Changing a minibinder against a DUF2203 family protein

Target, a DUF2203 family protein from Myxococcota: MTRTFTLAEANALIPQVAAILGRSVQLLGRAQAIARQLAEAGVHPTEEGVPPDEDELPEDRPELADALQKAILLGDTAIEQGRLLESMGVVIQDLERGRVAFRSVIDGQREVFLSWQLGERQITHFHEAHAAFVDRRPIEGHSFFRSRQLVPPRDHD

Starting binder, 65 residues: REREREREREREILRYMRAILFRRPAFGGSSEEFSKALAELFEAWRTGEASTEELREIVREFMRQ

A model of the two together, with the target as the first chain:
Amino acid sequence: MTRTFTLAEANALIPQVAAILGRSVQLLGRAQAIARQLAEAGVHPTEEGVPPDEDELPEDRPELADALQKAILLGDTAIEQGRLLESMGVVIQDLERGRVAFRSVIDGQREVFLSWQLGERQITHFHEAHAAFVDRRPIEGHSFFRSRQLVPPRDHD
Amino acid sequence: REREREREREREILRYMRAILFRRPAFGGSSEEFSKALAELFEAWRTGEASTEELREIVREFMRQ
């Protein structure tokens, strides 16, 4: 089920989203730093992206096994934080830069993304569904609605 | 049984996300391309609609960079 938000609903989630996203970004960065160290030591995923097994690591470099285990744990944890955001209806657009979006309906007309980036106090911009973050526009002059999931109202109401 | 299929799919998507993460240091493309691949995997996870082959193609395209 695809959740849509009013501006007020999305802004109300920002404190939680900031905490979760901030943790995910930090954990991802730590995992990638270790993955870089592993790559420098010749430890690479297969062509299909599978990380190597511990017993494929050089026996004279036991610290590489510890690094691999840590990188997997940090990466998995970062991904789980991202899953939590997705379960709240938040769309992750750029995890490295901390960019997310909330689906909304601009002026009652069409679905757009309310755009937010880690470090911003609240939502100030939106972009079209097909546009990039860098093409986002200010929200001023617009109203933002939930999608309707309604059967049309009956005549006497 | 439905729960078992859902767990298996979640494990598969997690494996693909790990693959992209571990490839990141050697990835020749841009940060935007990395972010796009990861976002596509999150979307596939959220919707549950992507086939295994569609998921593999996301990873395959990323690995070509």

All structures here, and all verdicts on whether binding improves, worsens or holds, are computed rather than measured.

1. Q: The reference is the best design so far, at first the starting binder. In its first helix, Glu10 forms a salt bridge with target Arg83, and Phe22 sits among target Pro45, Pro51, Leu68, Ala71 and Ile72. What do p.Glu10Asp and p.Phe22Tyr do together? A: They bring a large predicted loss, with no reliable binding arrangement. The shorter acid may fall short of Arg83, and a hydroxyl may suit the nonpolar pocket poorly.

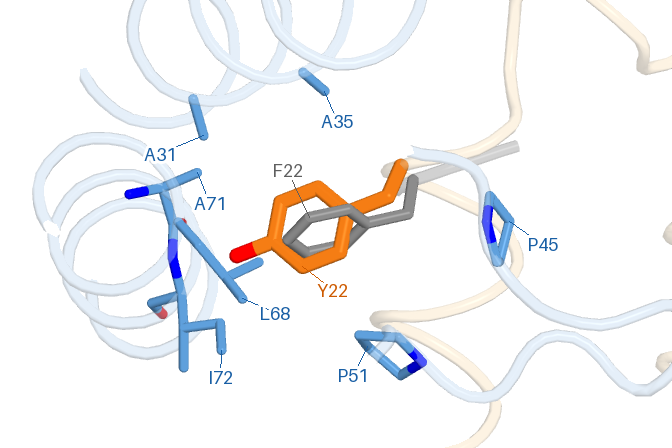
p.Phe22Tyr overlaid on the reference near target Pro45, Leu68 and Ile72, with the old side chain gray, the new one orange and target residues blue. Dashes in these pictures mark polar contacts in a single prediction; a bond that most other predictions lack is treated as absent in the text.

2. Q: The binder's Phe22 fills that nonpolar pocket, while Glu32 in helix 2 pairs with target Arg97. How does a variant with p.Phe22Leu and p.Glu32Asp fare? A: It is far less likely to bind, by the model, which cannot place it confidently. Both changes keep the chemical class but shrink the side chain, so size and reach may matter.

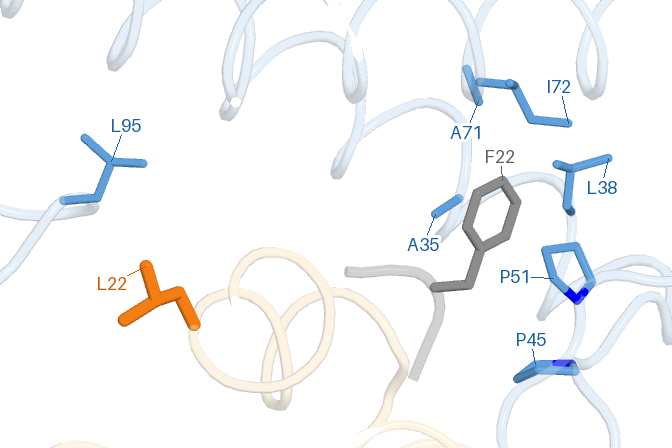
p.Phe22Leu overlaid on the reference near target Pro45, Ala71 and Ile72.

3. Q: Phe42 in binder helix 2 lies against target Ile79, Gly82, Arg83, Glu86 and Ile92, whereas Met63 in helix 3 only grazes target Glu47 and Gly49. What follows from p.Phe42Val with p.Met63Ser? A: The pair is predicted to be severely damaging, and no dependable complex emerges. Position 42 is the likelier cause, since valine cannot cover the surface that a ring does.

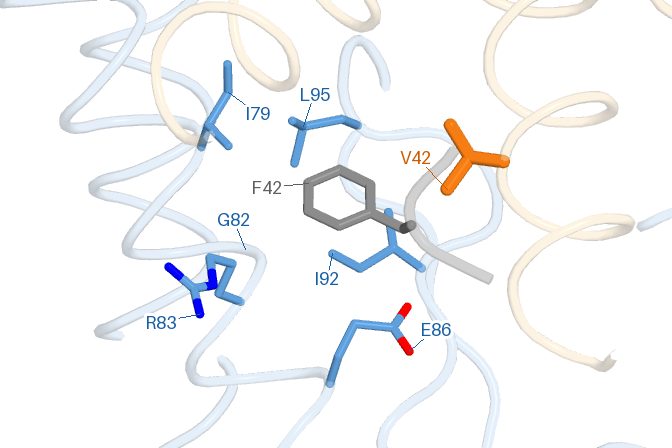
p.Phe42Val overlaid on the reference near target Ile79, Gly82 and Ile92.

4. Q: In binder helix 1, Arg18 forms a salt bridge with target Asp76, and Arg24 forms one with target Glu96 while resting on Gln32. What is the effect of p.Arg18Asn and p.Arg24Asn? A: Predicted binding falls steeply, leaving the binder's position uncertain. Short, neutral asparagines presumably cannot replace two long, positive partners for the target's acids.

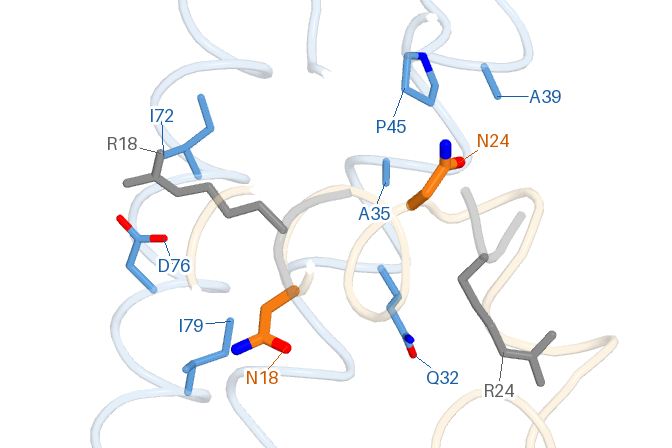
p.Arg18Asn and p.Arg24Asn overlaid on the reference near target Gln32 and Asp76.

5. Q: Binder Phe22 occupies the pocket by target Leu68 and Ile72, and Glu43 in helix 2 lies near the like charge of target Glu86. What happens with p.Phe22Tyr and p.Glu43Trp? A: The result is a large predicted loss, without a trustworthy fit. Any relief of repulsion is not enough. Tyr22 appears in a second losing variant, which casts suspicion on its hydroxyl, though the bulky tryptophan could contribute.

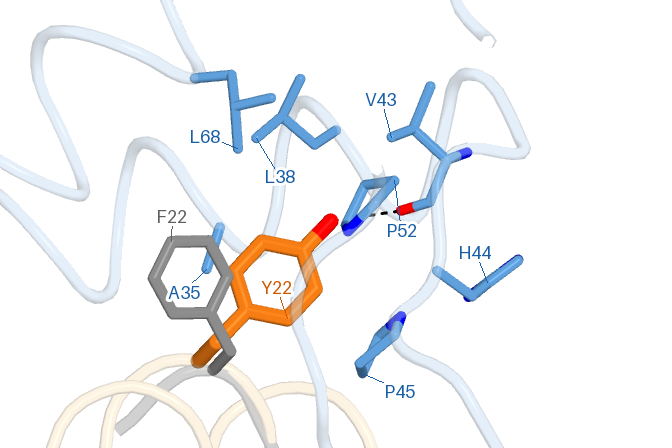
p.Phe22Tyr with target Ala35, Leu38, Pro45 and Leu68.

6. Q: Leu14 in binder helix 1 touches target Asp76 and Ile79, and Ser35 in helix 2 rests on and hydrogen-bonds to target Asp94. How do p.Leu14Tyr and p.Ser35Lys compare with the reference? A: By the model, the variant is much less likely to bind and has no convincing placement. Lysine might seem a natural partner for Asp94, but both new side chains are larger and may crowd the interface.

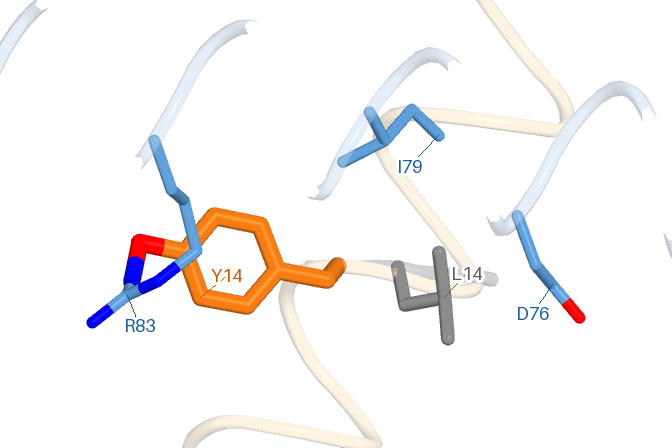
p.Leu14Tyr with target Asp76, Ile79 and Arg83.

7. Q: In binder helix 2, Glu32 pairs with target Arg97, and Trp45 covers target Ile79 and Arg83. What comes of p.Glu32Phe with p.Trp45Phe? A: Together they are predicted to be highly damaging, and the model settles on no clear complex. Losing a charge pair and some ring surface could each play a part.

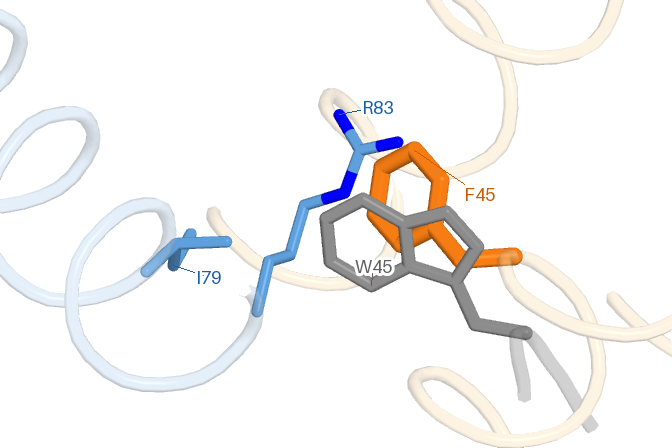
p.Trp45Phe with target Ile79 and Arg83.

8. Q: Arg23 in binder helix 1 just brushes target Pro45, while Trp45 in helix 2 lies on target Ile79 and Arg83. What do p.Arg23Trp and p.Trp45Leu achieve? A: They give a predicted loss, milder than the preceding ones. Trp23 spreads over target Val43, His44, Pro45, Pro51 and Pro52 and hydrogen-bonds to the Gly49 backbone. However, Leu45 keeps only Arg83, and binder Phe22 loses target Pro45. The new loop contacts apparently do not repay what is given up.

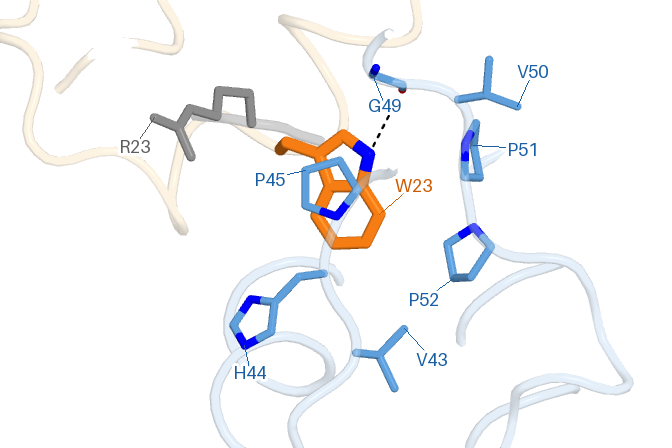
p.Arg23Trp with target Val43, His44, Pro45, Gly49 and Pro51.

9. Q: In binder helix 2, Ser31 hydrogen-bonds to target Glu96, and Glu32 forms a salt bridge with target Arg97. What is expected of p.Ser31Ala with p.Glu32Asp? A: A large predicted loss follows, with no credible docked arrangement. Removing a hydroxyl and shortening the acid may loosen two neighboring polar links at once.

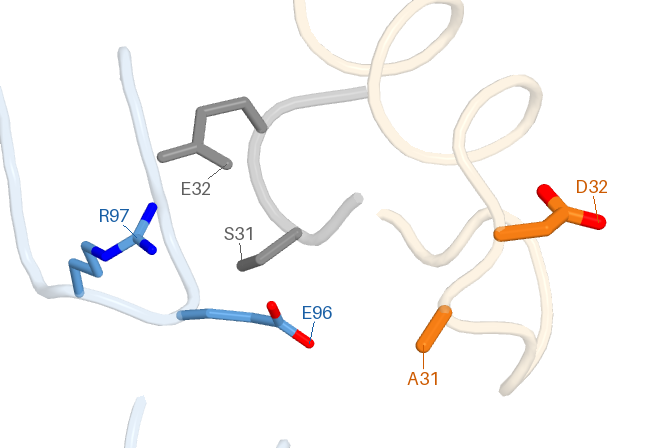
p.Ser31Ala and p.Glu32Asp overlaid on the reference near target Glu96 and Arg97.

10. Q: Phe34 in binder helix 2 leans on target Glu96, and Met63 in helix 3 skims target Glu47 and Gly49. How do p.Phe34His and p.Met63Tyr turn out? A: The variant is far less likely to bind, by the model, and its position is unresolved. A smaller, more polar ring may pack less well at 34, although a bulky tyrosine near the target loop could also interfere.

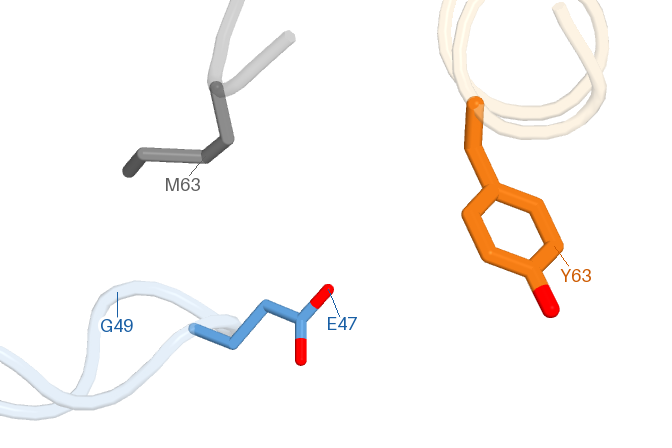
p.Met63Tyr overlaid on the reference near target Glu47 and Gly49.

11. Q: In binder helix 1, Glu10 pairs with target Arg83, and Leu21 nestles against target Leu28, Ala31 and Gly75. What results from p.Glu10Lys and p.Leu21Ser? A: The changes are predicted to be very damaging, and no reliable complex forms in the model. Lysine would turn attraction into repulsion, while serine would leave a nonpolar patch poorly covered.

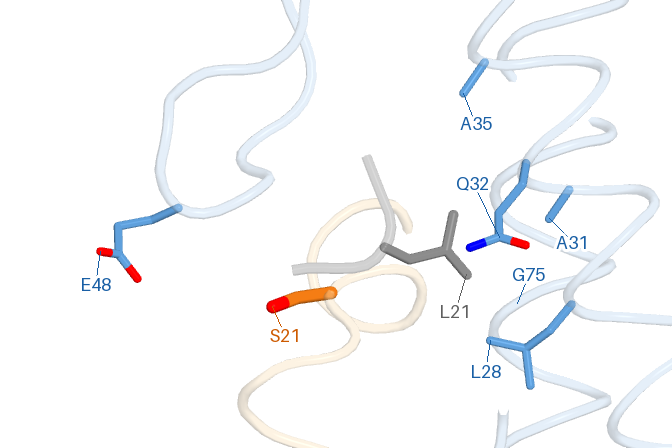
p.Leu21Ser with target Leu28, Ala31 and Gly75.

12. Q: Also in binder helix 1, Arg18 pairs with target Asp76, and Pro25 rests on target Ala35 and Arg36. What do p.Arg18Ile and p.Pro25Ala do? A: They cause a large predicted loss, and the binder cannot be placed with confidence. Isoleucine offers Asp76 no charged partner, a plausible cause, but alanine's share cannot be separated.

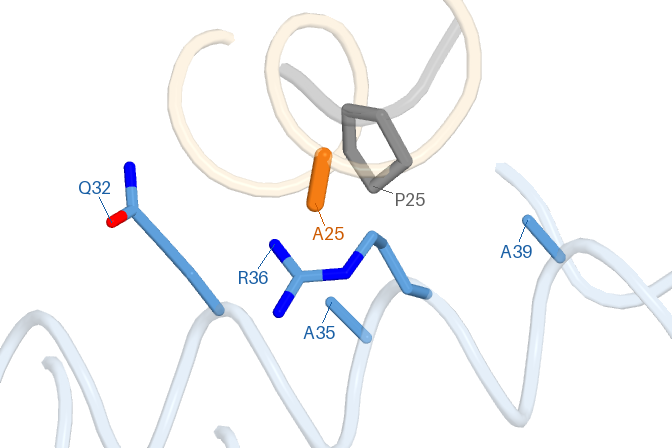
p.Pro25Ala with target Gln32, Ala35 and Arg36.

13. Q: Binder Leu21 contacts target Leu28, Ala31 and Gly75, and binder Pro25 contacts target Ala35 and Arg36. What is the outcome of p.Leu21Ile with p.Pro25Gly? A: This is a large predicted gain, and the variant becomes the reference. Ile21 spans target Leu28 and Ile79, while Gly25 makes only light contact. Binder Phe22, Phe27 and Phe34 gain target Ala35, Pro45 and Leu28, respectively. A branched nonpolar side chain and a more flexible backbone may let these rings settle better, though neither change is tested alone.

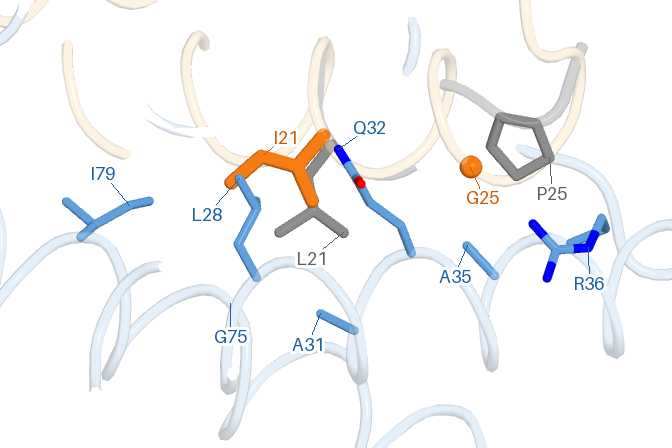
p.Leu21Ile and p.Pro25Gly with target Leu28, Ala35, Arg36 and Ile79.

14. Q: In the new reference, binder Glu10 still pairs with target Arg83, and Phe22 touches target Ala35, Pro51, Leu68, Ala71 and Ile72. How do p.Glu10Arg and p.Phe22Leu fare? A: By the model, binding becomes much less likely. The binder shifts, neither new residue holds a stable contact, and its Leu14 leaves target Ile79. Charge repulsion and an underfilled pocket are both plausible reasons.

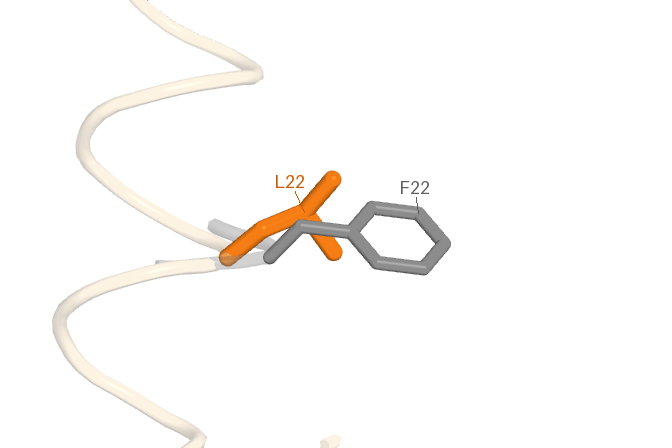
p.Phe22Leu, with the reference binder overlaid on the variant and no target residue near enough to draw.

15. Q: In binder helix 2, Phe34 touches target Leu28 and Glu96, and Ala39 touches target Gln93. What follows from p.Phe34Tyr and p.Ala39Glu? A: The pair is predicted to be strongly damaging. Tyr34 keeps both contacts and adds a hydrogen bond to target Gln32, but Glu39 only grazes target Ile92 and Gln93, and binder Leu38 loses target Leu95. The larger, more polar side chains may unseat helix 2.

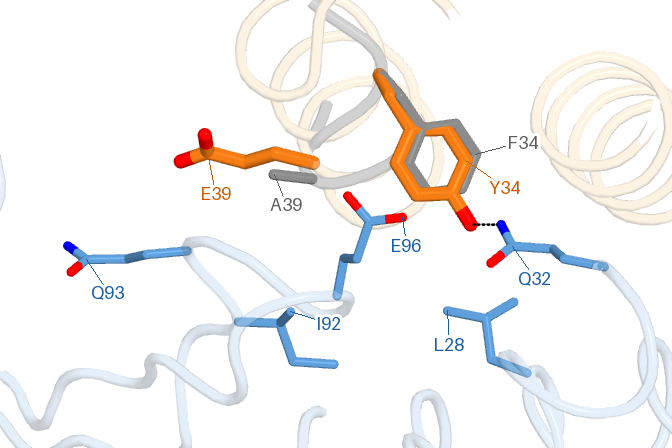
p.Phe34Tyr and p.Ala39Glu with target Leu28, Gln32, Gln93 and Glu96.

16. Q: Binder Arg18 forms its salt bridge with target Asp76, and Phe34 lies against target Leu28 and Glu96. What happens with p.Arg18Trp and p.Phe34Gln? A: The predicted loss is large. Trp18 hydrogen-bonds to Asp76 and covers target Pro51, Ala71, Ile72 and Gly75, while Gln34 hydrogen-bonds to target Gln32 and Glu96. Yet binder Phe22 loses target Ala71 and Ile72, and binder Leu38 loses target Leu95. Tryptophan may push Phe22 aside, and the hydrogen bonds seem a poor trade for the salt bridge and packing.

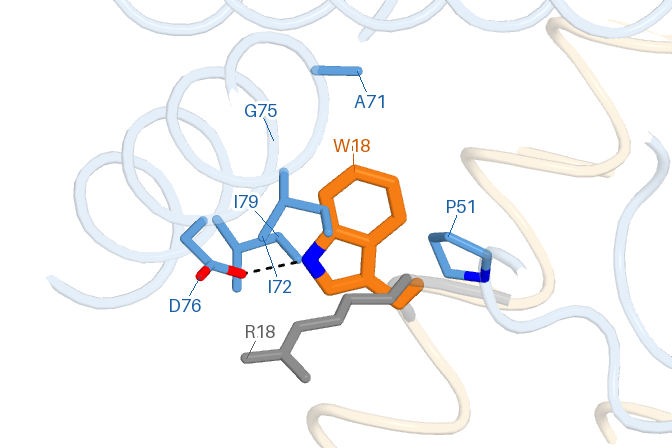
p.Arg18Trp with target Pro51, Ala71, Ile72 and Asp76.

17. Q: Ala19 in binder helix 1 touches target Gly49, and Ser35 in helix 2 hydrogen-bonds to target Asp94. What is the effect of p.Ala19Phe with p.Ser35Ala? A: The variant is predicted to be advantageous and becomes the reference. Phe19 lies along target loop residues Pro45, Thr46 and Glu47, and Ala35 still rests on Asp94 without the hydrogen bond. Binder Ser31 loses its bond to target Glu96, and Phe34 loses target Leu28. Broader loop coverage may outweigh these losses, although the two changes are not separated.

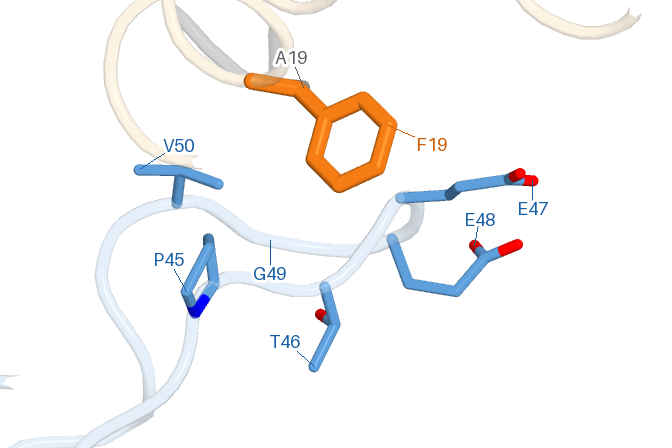
p.Ala19Phe with target Pro45, Thr46, Glu47 and Gly49.

18. Q: In binder helix 1, Arg18 pairs with target Asp76, and Phe27 sits on target His44 and Pro45. What do p.Arg18Ser and p.Phe27Tyr bring? A: They bring a large predicted loss. The binder moves, neither new residue keeps a lasting contact, and its Phe19 leaves target Pro45 and Thr46. The missing salt bridge may be responsible, as every replacement of Arg18 accompanies a loss, but the added hydroxyl may matter too.

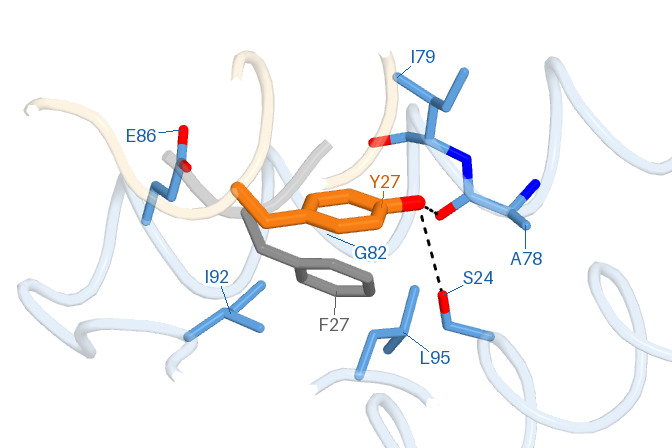
p.Phe27Tyr, with the reference binder overlaid on the variant, near target Ile79, Gly82 and Ile92.

The best design is variant 17, which carries p.Ala19Phe, p.Leu21Ile, p.Pro25Gly and p.Ser35Ala. It has a confidently modelled interface and is predicted to be far more likely to bind than the starting binder.

Final binder: REREREREREREILRYMRFIIFRRGAFGGSSEEFAKALAELFEAWRTGEASTEELREIVREFMRQ

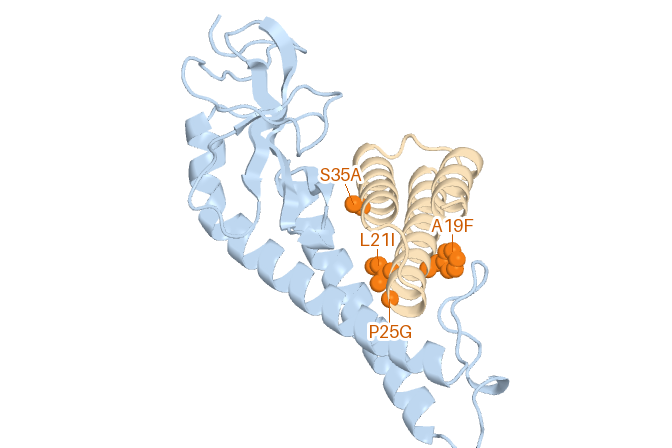
The final complex, with the target pale blue, the binder pale orange and side chains that differ from the start as orange spheres.

What does this target want from a binder? Since the changes come in pairs, each single-position preference is an inference. The predictions favor a nonpolar core: phenylalanine at binder position 22 for the pocket by target Leu68, Ala71 and Ile72, and Leu14, Met17, Ile21, Phe42 and Trp45 around target Ile79. Binder Phe19 and Phe27 cover the target loop at Pro45, while Phe34 and Leu38 rest on target Glu96 and Leu95. Small residues suit binder positions 25 and 35, with glycine and alanine in the best design.

The predictions also favor complementary charges, with binder Glu10, Arg18 and Arg24 facing target Arg83, Asp76 and Glu96. They weigh against removing or reversing those charges, shrinking the rings at 22, 42 and 45, and putting more polar side chains at 21, 22, 27 or 34. Extra contacts or hydrogen bonds do not appear to help when they cost the packing of binder Phe22 or Leu38.